# Side-chain swaps in a nanobody against a DUF4248 protein

The target is a DUF4248 domain-containing protein from Bacteroidaceae. The site is mostly helical, with a hydrophobic patch formed by tyrosine, phenylalanine, tryptophan and leucine, several charged side chains nearby, and a loop at the C-terminal end of the sequence.

Target sequence: MNLNERSCVAEETGEFRLRIYHKSELARMYFPQSRQKTASQNLSRWIQGCPELWEGLRRMGYEKTRKYYLKPEVELIVKCLGEP

Starting nanobody: QVQLQESGGGLVQAGGSLRLSCTTSGFTSSIKSVSWFRQAPGEEREFVGAIITALGTTYYADSVKGRFTISRDNAKNTFYLQMNSLKTEDTAVYYCAAYSQSGRRFSPGNIKRYWGQGTQVTVSS

This is the structural model for those sequences.
Amino acid sequence: MNLNERSCVAEETGEFRLRIYHKSELARMYFPQSRQKTASQNLSRWIQGCPELWEGLRRMGYEKTRKYYLKPEVELIVKCLGEP
Amino acid sequence: QVQLQESGGGLVQAGGSLRLSCTTSGFTSSIKSVSWFRQAPGEEREFVGAIITALGTTYYADSVKGRFTISRDNAKNTFYLQMNSLKTEDTAVYYCAAYSQSGRRFSPGNIKRYWGQGTQVTVSS
Repeated sequence: MNLNERSCVAEETGEFRLRIYHKSELARMYFPQSRQKTASQNLSRWIQGCPELWEGLRRMGYEKTRKYYLKPEVELIVKCLGEP
Repeated sequence: QVQLQESGGGLVQAGGSLRLSCTTSGFTSSIKSVSWFRQAPGEEREFVGAIITALGTTYYADSVKGRFTISRDNAKNTFYLQMNSLKTEDTAVYYCAAYSQSGRRFSPGNIKRYWGQGTQVTVSS
């Protein structure tokens, strides 16, 4: 069930979908005013600076060298950091 | 004002058990996670485990996995660290920390981390 699509908050102009994302894509969504390299570095810093998030991702099989966040990984990121 | 207060520390023999509590108060923002860290003398503070509040999932450092369990009691605004099969290597000051967010959307200014004062756990052989 995708609860974000059924949000009762009608004032939301943008919507975030839980799906697989390229790391660069998600980083730009979190840091839209930054250049791509800076956005990627910032998102990585926030993730690793939250041990709860970092350890959760590692248990899901996350590796720094992968180019994607899988849907469950994206869900954990959003639940810890909030939506982009 | 936001406060985290640990309790339940003390002296226990190896093989024993101890339950730490982390009582939260004064939060006006959503608590996204509560975590436990520990620091032994002369060492860096190390991650012990955490609970992600929205998902209810828990994560543990390899050194404590299978021995420690984190749980919560929403009615008491309290998170617990149940420590079983304690070893002398578990001797440390234990801290709880809370990660809170004031909005639904991410912003660096909306996210705060708060620390408790720590509680001493001493495991004797």

Every structure and outcome here is computed, and none has been measured in the lab. Residues are numbered sequentially along each chain rather than by an antibody scheme. Swaps are always in the binder, in its three variable loops, CDR1 to CDR3. Each candidate is built from and compared with the best design so far, called the reference.

Candidate 1. Would Lys32Arg make a stronger or weaker binder? Lys32, in CDR1, only grazes target Lys79 and Cys80. Result: Stronger, by prediction, and this becomes the reference. Arginine brushes a longer stretch, target Val78 through Gly82, although binder Gln101 loses its hydrogen bonds to the backbone of target Leu81 and Gly82. The broad, positive guanidinium group may suit the exposed carbonyls where this helix ends.

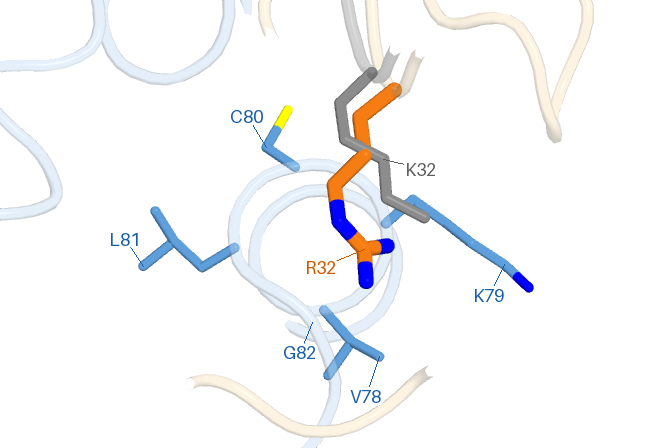
Lys32Arg beside target Val78 through Gly82, with the old side chain gray, the new one orange and target residues blue. The close-ups each come from a single predicted structure, whose polar contacts are dashed; some don't hold up in repeat predictions, and the text doesn't count them.

Candidate 2. Does Val34Ile help the nanobody bind? Val34, also in CDR1, has no consistent contact with the target. Result: Yes, predicted binding rises sharply, and the swap is carried forward. Isoleucine makes no lasting contact either, but binder Tyr59 now rests against target Glu55. The extra carbon might adjust the nanobody's internal packing, though the contacts do not explain so large a gain.

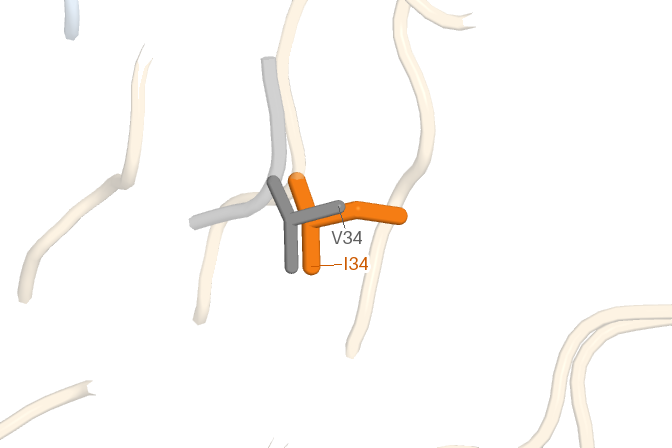
Val34Ile, with no target residue near enough to draw.

Candidate 3. Is Arg32Trp an improvement over the reference? Arg32 currently lies against target Cys80 and Leu81. Result: No, it is predicted to be a large step backward. The variant cannot be placed on the target with confidence. A rigid, neutral ring system is probably a poor substitute for a flexible, charged chain.

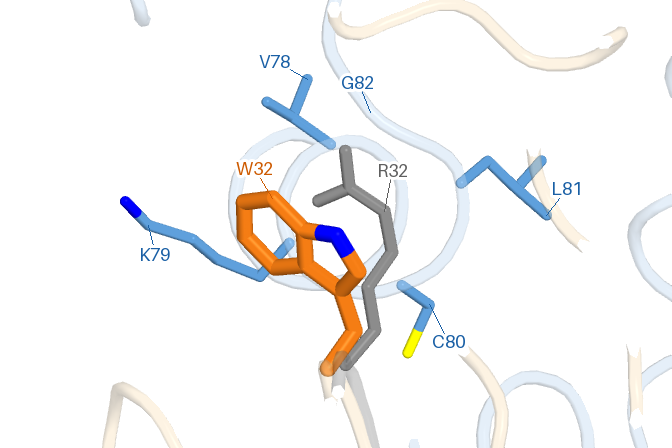
Arg32Trp overlaid on the reference pose, beside target Val78 through Gly82.

Candidate 4. Would you expect stronger or weaker binding from Phe106Met? In CDR3, Phe106 nestles among target Tyr30, Phe31, Trp46 and Leu81, and shares a backbone hydrogen bond with target Glu83. Result: Much weaker in the prediction, with no reliable binding arrangement. Methionine is hydrophobic too, so the loss suggests that this aromatic patch prefers the shape of a flat ring.

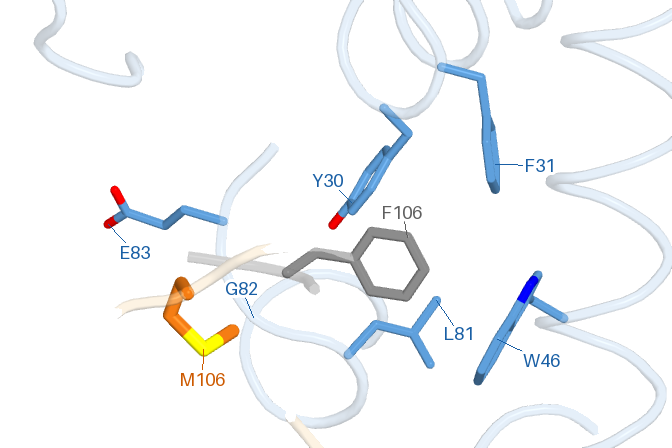
Phe106Met on the reference pose, among target Tyr30, Phe31, Trp46 and Leu81.

Candidate 5. Does Arg32Asn improve binding? It puts a short, neutral amide where arginine meets target Cys80 and Leu81. Result: No, predicted binding is far worse, and the nanobody's placement becomes uncertain. Since a small residue fails as well as a large one, bulk is unlikely to be the whole story. Reach, positive charge or both may matter.

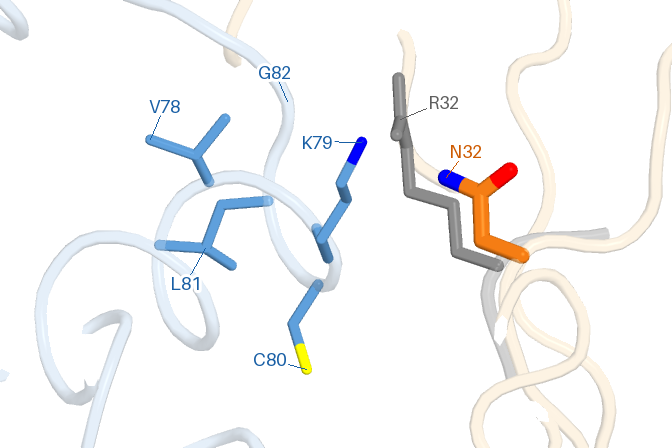
Arg32Asn on the reference pose, near target Val78 through Gly82.

Candidate 6. Is Leu55Gln a step up from the reference? Leu55, in CDR2, leans on target Glu75 and Lys79. Result: No, it is a major predicted setback, and no convincing complex emerges. Glutamate and lysine have hydrocarbon stems beneath their charged tips, and leucine plausibly covers these better than a polar amide can.

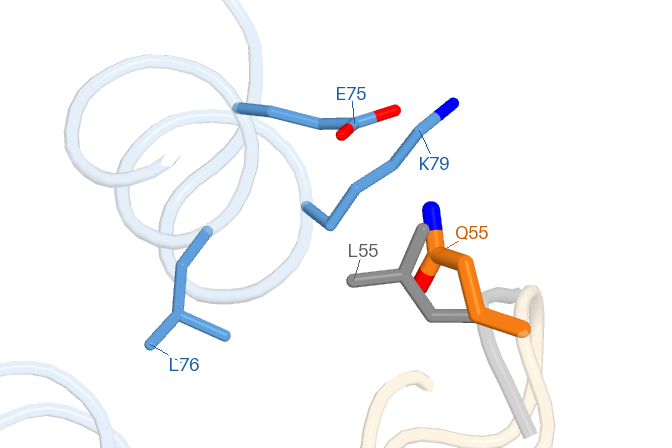
Leu55Gln on the reference pose, facing target Glu75, Leu76 and Lys79.

Candidate 7. Would Tyr99Arg with Pro108Arg strengthen or weaken binding? Both sit in CDR3, where Tyr99 touches target Cys50 and Leu81, and Pro108 touches target Trp46. Result: Predicted binding weakens greatly, leaving no dependable pose. Burying two charges against a hydrophobic surface is likely costly, and losing proline may loosen the loop, but neither swap can be singled out.

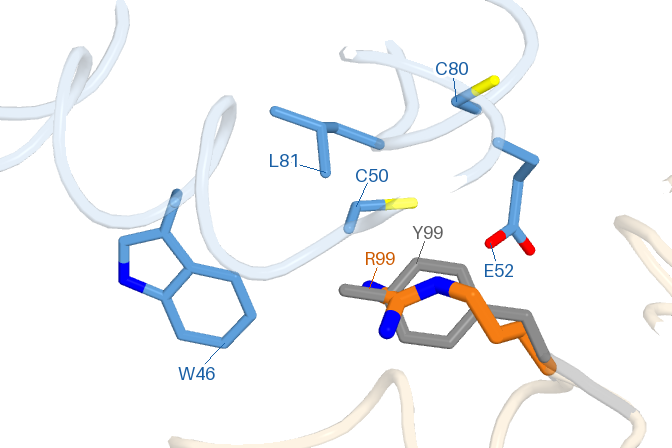
Tyr99Arg on the reference pose, near target Trp46, Cys50, Glu52 and Leu81.

Candidate 8. Does pairing Thr53Ile with Tyr99Leu make the nanobody bind better? Thr53, in CDR2, has no regular partner on the target, while Tyr99 sits against target Cys50 and Leu81. Result: Yes, predicted binding goes up, and both swaps join the reference. Ile53 still makes no stable contact, and Leu99 only skims target Cys50, Glu52 and Cys80. Binder Gln101 regains its hydrogen bond to the backbone of target Leu81, while binder Arg32 stops packing against that leucine. A smaller residue at 99 might let CDR3 settle, but the credit belongs to the pair.

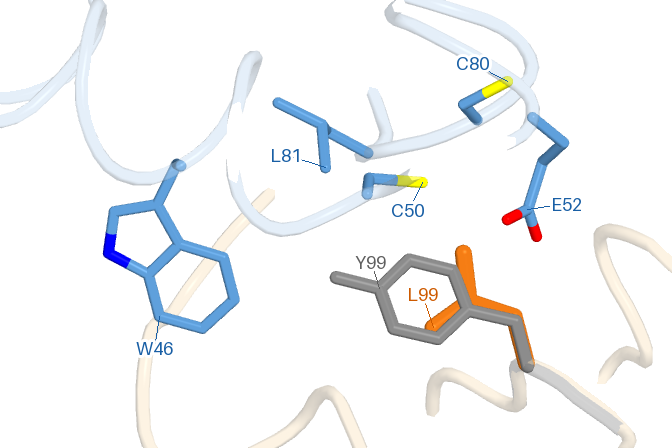
Tyr99Leu among target Trp46, Cys50, Glu52, Cys80 and Leu81.

Candidate 9. Is Gln101Asn an improvement? Gln101, in CDR3, hydrogen-bonds to the backbone of target Leu81. Result: No, it is predicted to be on par, so the reference stands. Asparagine makes the same bond, suggesting that the position can accommodate an amide one carbon shorter.

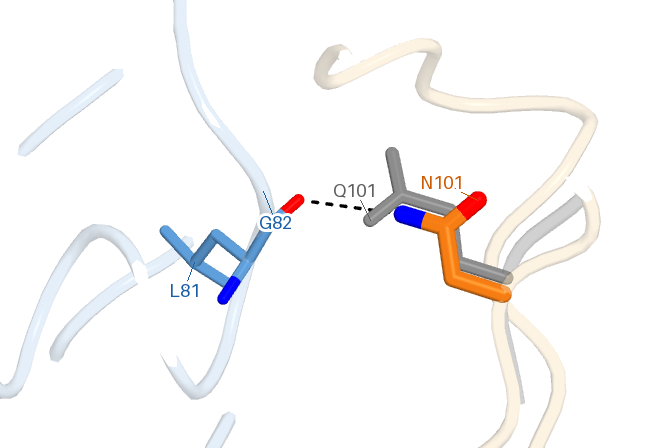
Gln101Asn beside target Leu81 and Gly82.

Candidate 10. Would Arg32His plus Ser33Val give a stronger or weaker binder? In CDR1, Arg32 rests on target Cys80, and Ser33 touches and hydrogen-bonds to target Glu52. Result: Weaker, as modelled. His32 adds a hydrogen bond to the backbone of target Cys80, and Val33 contacts target Glu52 and Cys80 but has no hydroxyl to offer. Among other shifts, binder Gln101 loses its hydrogen bond, and binder Ile52 and Tyr59 each lose a contact. Depriving the glutamate of a polar partner may hurt, as may losing arginine.

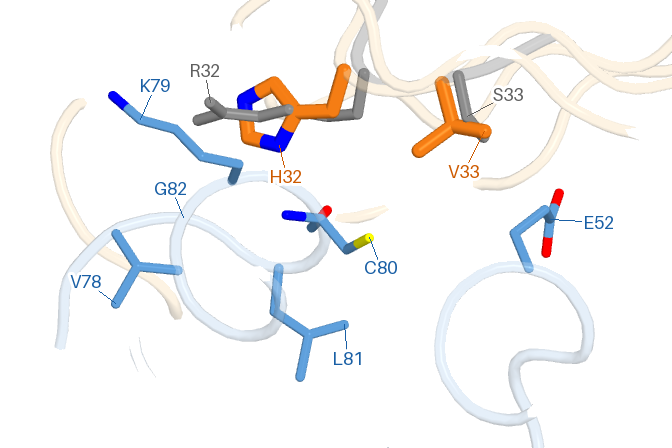
Arg32His and Ser33Val near target Glu52 and Val78 through Gly82.

Candidate 11. Does Tyr59Arg tighten binding? Binder Tyr59, in CDR2, lies across target Glu55, Gly56, Arg59 and Leu76. Result: No, predicted binding falls steeply, and no clear pose is found. Glycine leaves a flat spot on a helix that a ring can cover. Arginine probably fits it less well and may be repelled by the target's own Arg59.

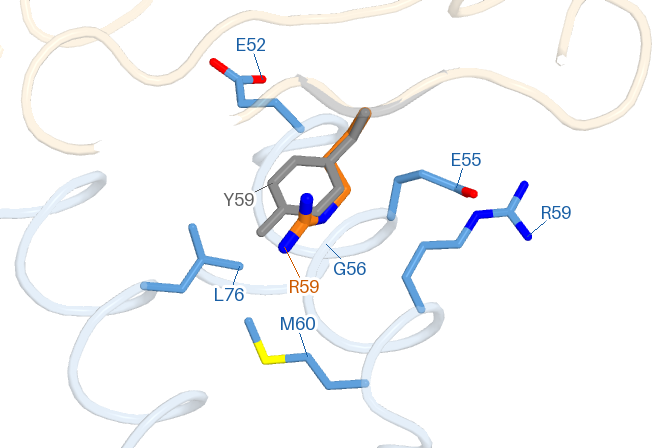
Tyr59Arg on the reference pose, near target Glu55, Gly56, Arg59 and Leu76.

Candidate 12. Does the Leu55Trp variant beat the reference? Binder Leu55 now contacts target Glu75, Leu76 and Lys79. Result: No, it is a predicted step backward. Tryptophan keeps those partners and reaches target Met60, while binder Leu99 settles against target Cys80. The added contacts do not explain the decline, though the large ring may fit awkwardly.

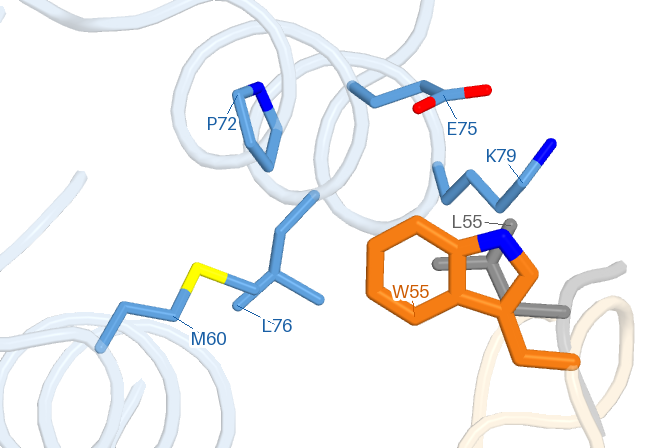
Leu55Trp among target Met60, Pro72, Glu75, Leu76 and Lys79.

Candidate 13. Would Ile111Val bind more strongly or more weakly? Ile111, in CDR3, presses on target Trp46 and Leu81. Result: Neither; predicted binding is comparable, and isoleucine stays. Valine keeps target Trp46 but loses Leu81, while binder Leu99 gains contact with target Cys80. This part of the hydrophobic patch seems to tolerate a small trim.

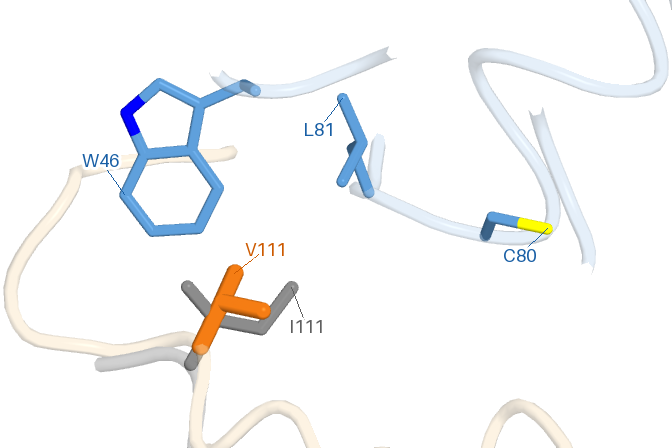
Ile111Val beside target Trp46, Cys80 and Leu81.

Candidate 14. Do Ser33Asp and Leu55Ile together improve binding? Ser33 hydrogen-bonds to target Glu52, and Leu55 covers target Glu75, Leu76 and Lys79. Result: No, computed binding is much worse, without a trustworthy pose. Placing an acid beside the target's glutamate is a likely cause, although isoleucine's different branching could also contribute.

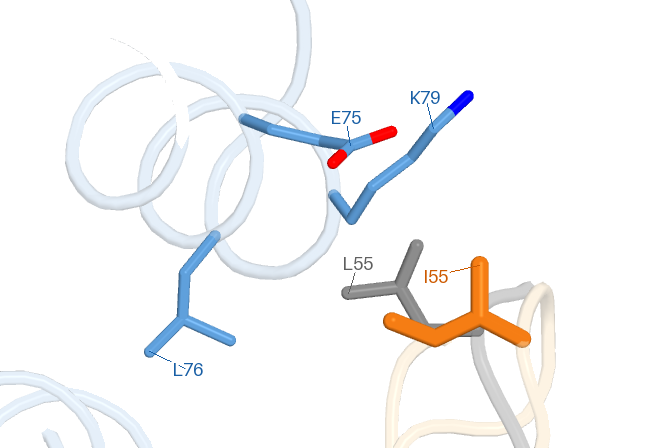
Leu55Ile on the reference pose, facing target Glu75, Leu76 and Lys79.

Candidate 15. Is Arg32Tyr an advance on the reference? The arginine it replaces sits against target Cys80. Result: No, the prediction is a long step back, and the binding geometry is unresolved. Along with tryptophan and asparagine, tyrosine points to a preference for a long, positive side chain at this helix end.

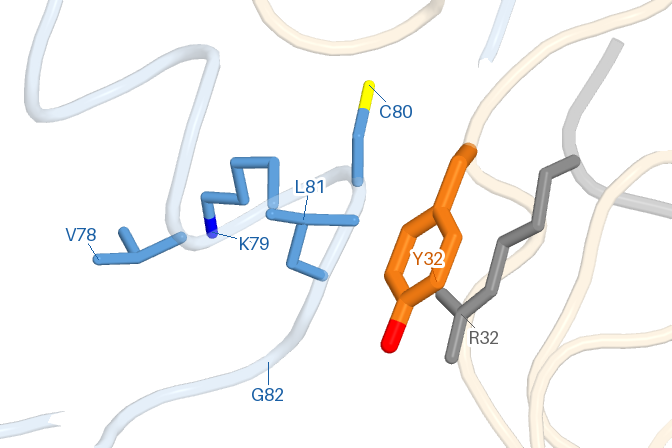
Arg32Tyr beside target Val78 through Gly82.

Candidate 16. Would Arg32Leu with Arg104His be stronger or weaker? Arg32 touches target Cys80, while Arg104, in CDR3, holds target Glu83 through packing, a salt bridge and a backbone hydrogen bond. Result: Weaker, by prediction. Leu32 meets target Leu81 and binder Arg105 picks up target Pro84, but His104 has no persistent contact. Losing arginine's grip on target Glu83 plausibly matters, though its effect cannot be separated from the swap at 32.

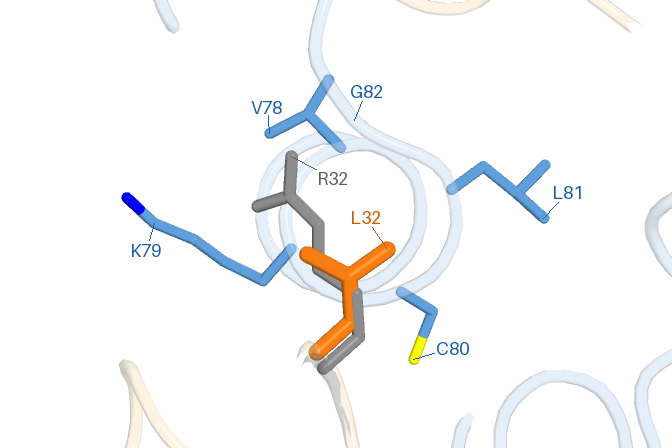
Arg32Leu near target Val78 through Gly82.

Candidate 17. Does Gln101Ser make binding better? It shortens the side chain that hydrogen-bonds to the backbone of target Leu81. Result: No, predicted binding stays about the same, and the reference is unchanged. Serine loses that contact, while binder Arg32 gains a hydrogen bond to the backbone of target Lys79. Either the glutamine's bond contributes little, or the new one may offset it.

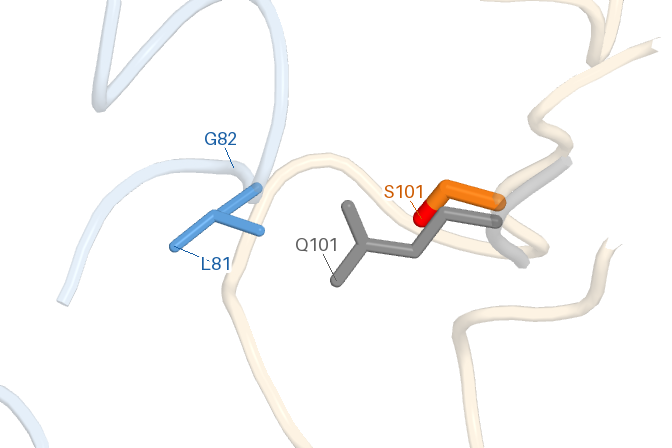
Gln101Ser beside target Leu81 and Gly82.

Candidate 18. Is Arg113Phe an improvement over the reference? Arg113, near the end of CDR3, forms a salt bridge with target Glu52. Result: No, it is a large predicted loss, and the nanobody finds no well-defined position. Phenylalanine would probably leave the glutamate enclosed by the binder without a balancing charge.

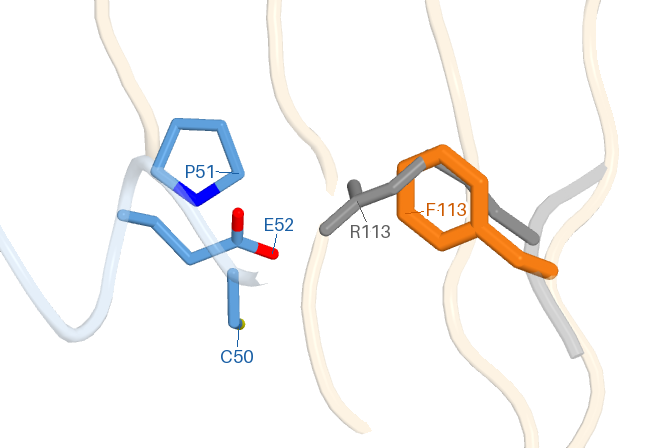
Arg113Phe on the reference pose, near target Cys50, Pro51 and Glu52.

Candidate 19. Would Leu55Asp with Phe106Met make a stronger or weaker binder? Leu55 rests on target Glu75, Leu76 and Lys79, while Phe106 fills the aromatic patch and bonds to the backbone of target Glu83. Result: Weaker, as computed. Asp55 forms a salt bridge with target Lys79 but loses leucine's other partners. Met106 keeps target Tyr30, Trp46 and Leu81, leaving target Phe31 to binder Pro108. The backbone bonds to target Glu83 disappear, as does the bond from binder Ser35 to target Glu52. The drop is milder than for Phe106Met alone, perhaps thanks to the salt bridge, but the reference has also changed since then.

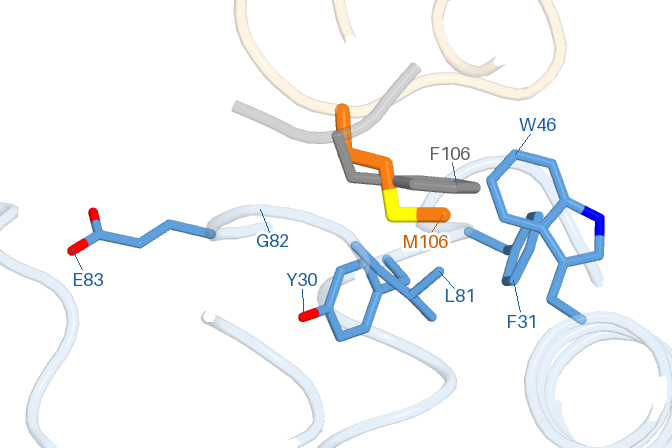
Phe106Met among target Tyr30, Phe31, Trp46, Leu81 and Glu83.

The best design overall is candidate 8, which carries Lys32Arg, Val34Ile, Thr53Ile and Tyr99Leu. It is predicted to bind far better than the starting nanobody, and its interface is modelled with confidence.

Final sequence: QVQLQESGGGLVQAGGSLRLSCTTSGFTSSIRSISWFRQAPGEEREFVGAIIIALGTTYYADSVKGRFTISRDNAKNTFYLQMNSLKTEDTAVYYCAALSQSGRRFSPGNIKRYWGQGTQVTVSS

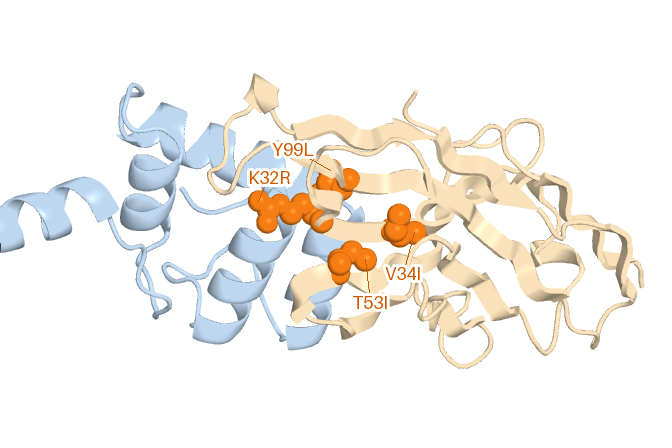
The final complex, with the target pale blue, the binder pale orange and side chains that differ from the start as orange spheres.

So what does this target want from a binder? The predictions favor polar partners around target Glu52: small hydroxyl side chains at binder positions 33 and 35, and a positive charge at 113. On the hydrophobic patch around target Trp46 and Leu81, they favor binder Phe106, flanked by Pro108 and either isoleucine or valine at 111. Along the helices they prefer binder Tyr59 and a medium-sized hydrophobic residue, leucine, at 55. The binder's framework residues Phe37 and Phe47 also cover target Pro51, though no swap tests them.

Near the target's C-terminus, arginine is the best residue tried at binder position 32, and binder Arg104 pairs with target Glu83, while binder position 101 accepts smaller polar residues. Positions with little direct contact count too, with binder Ile34 favored on its own and Ile53 and Leu99 as a pair.

The predictions argue against removing the partners of target Glu52 or putting an acid beside it, bringing charges onto the hydrophobic patch, replacing the binder's rings at 59 and 106, and using neutral residues at 32. Nor do they reward contact for its own sake: tryptophan at binder position 55 touches more of the target and is still expected to bind less well.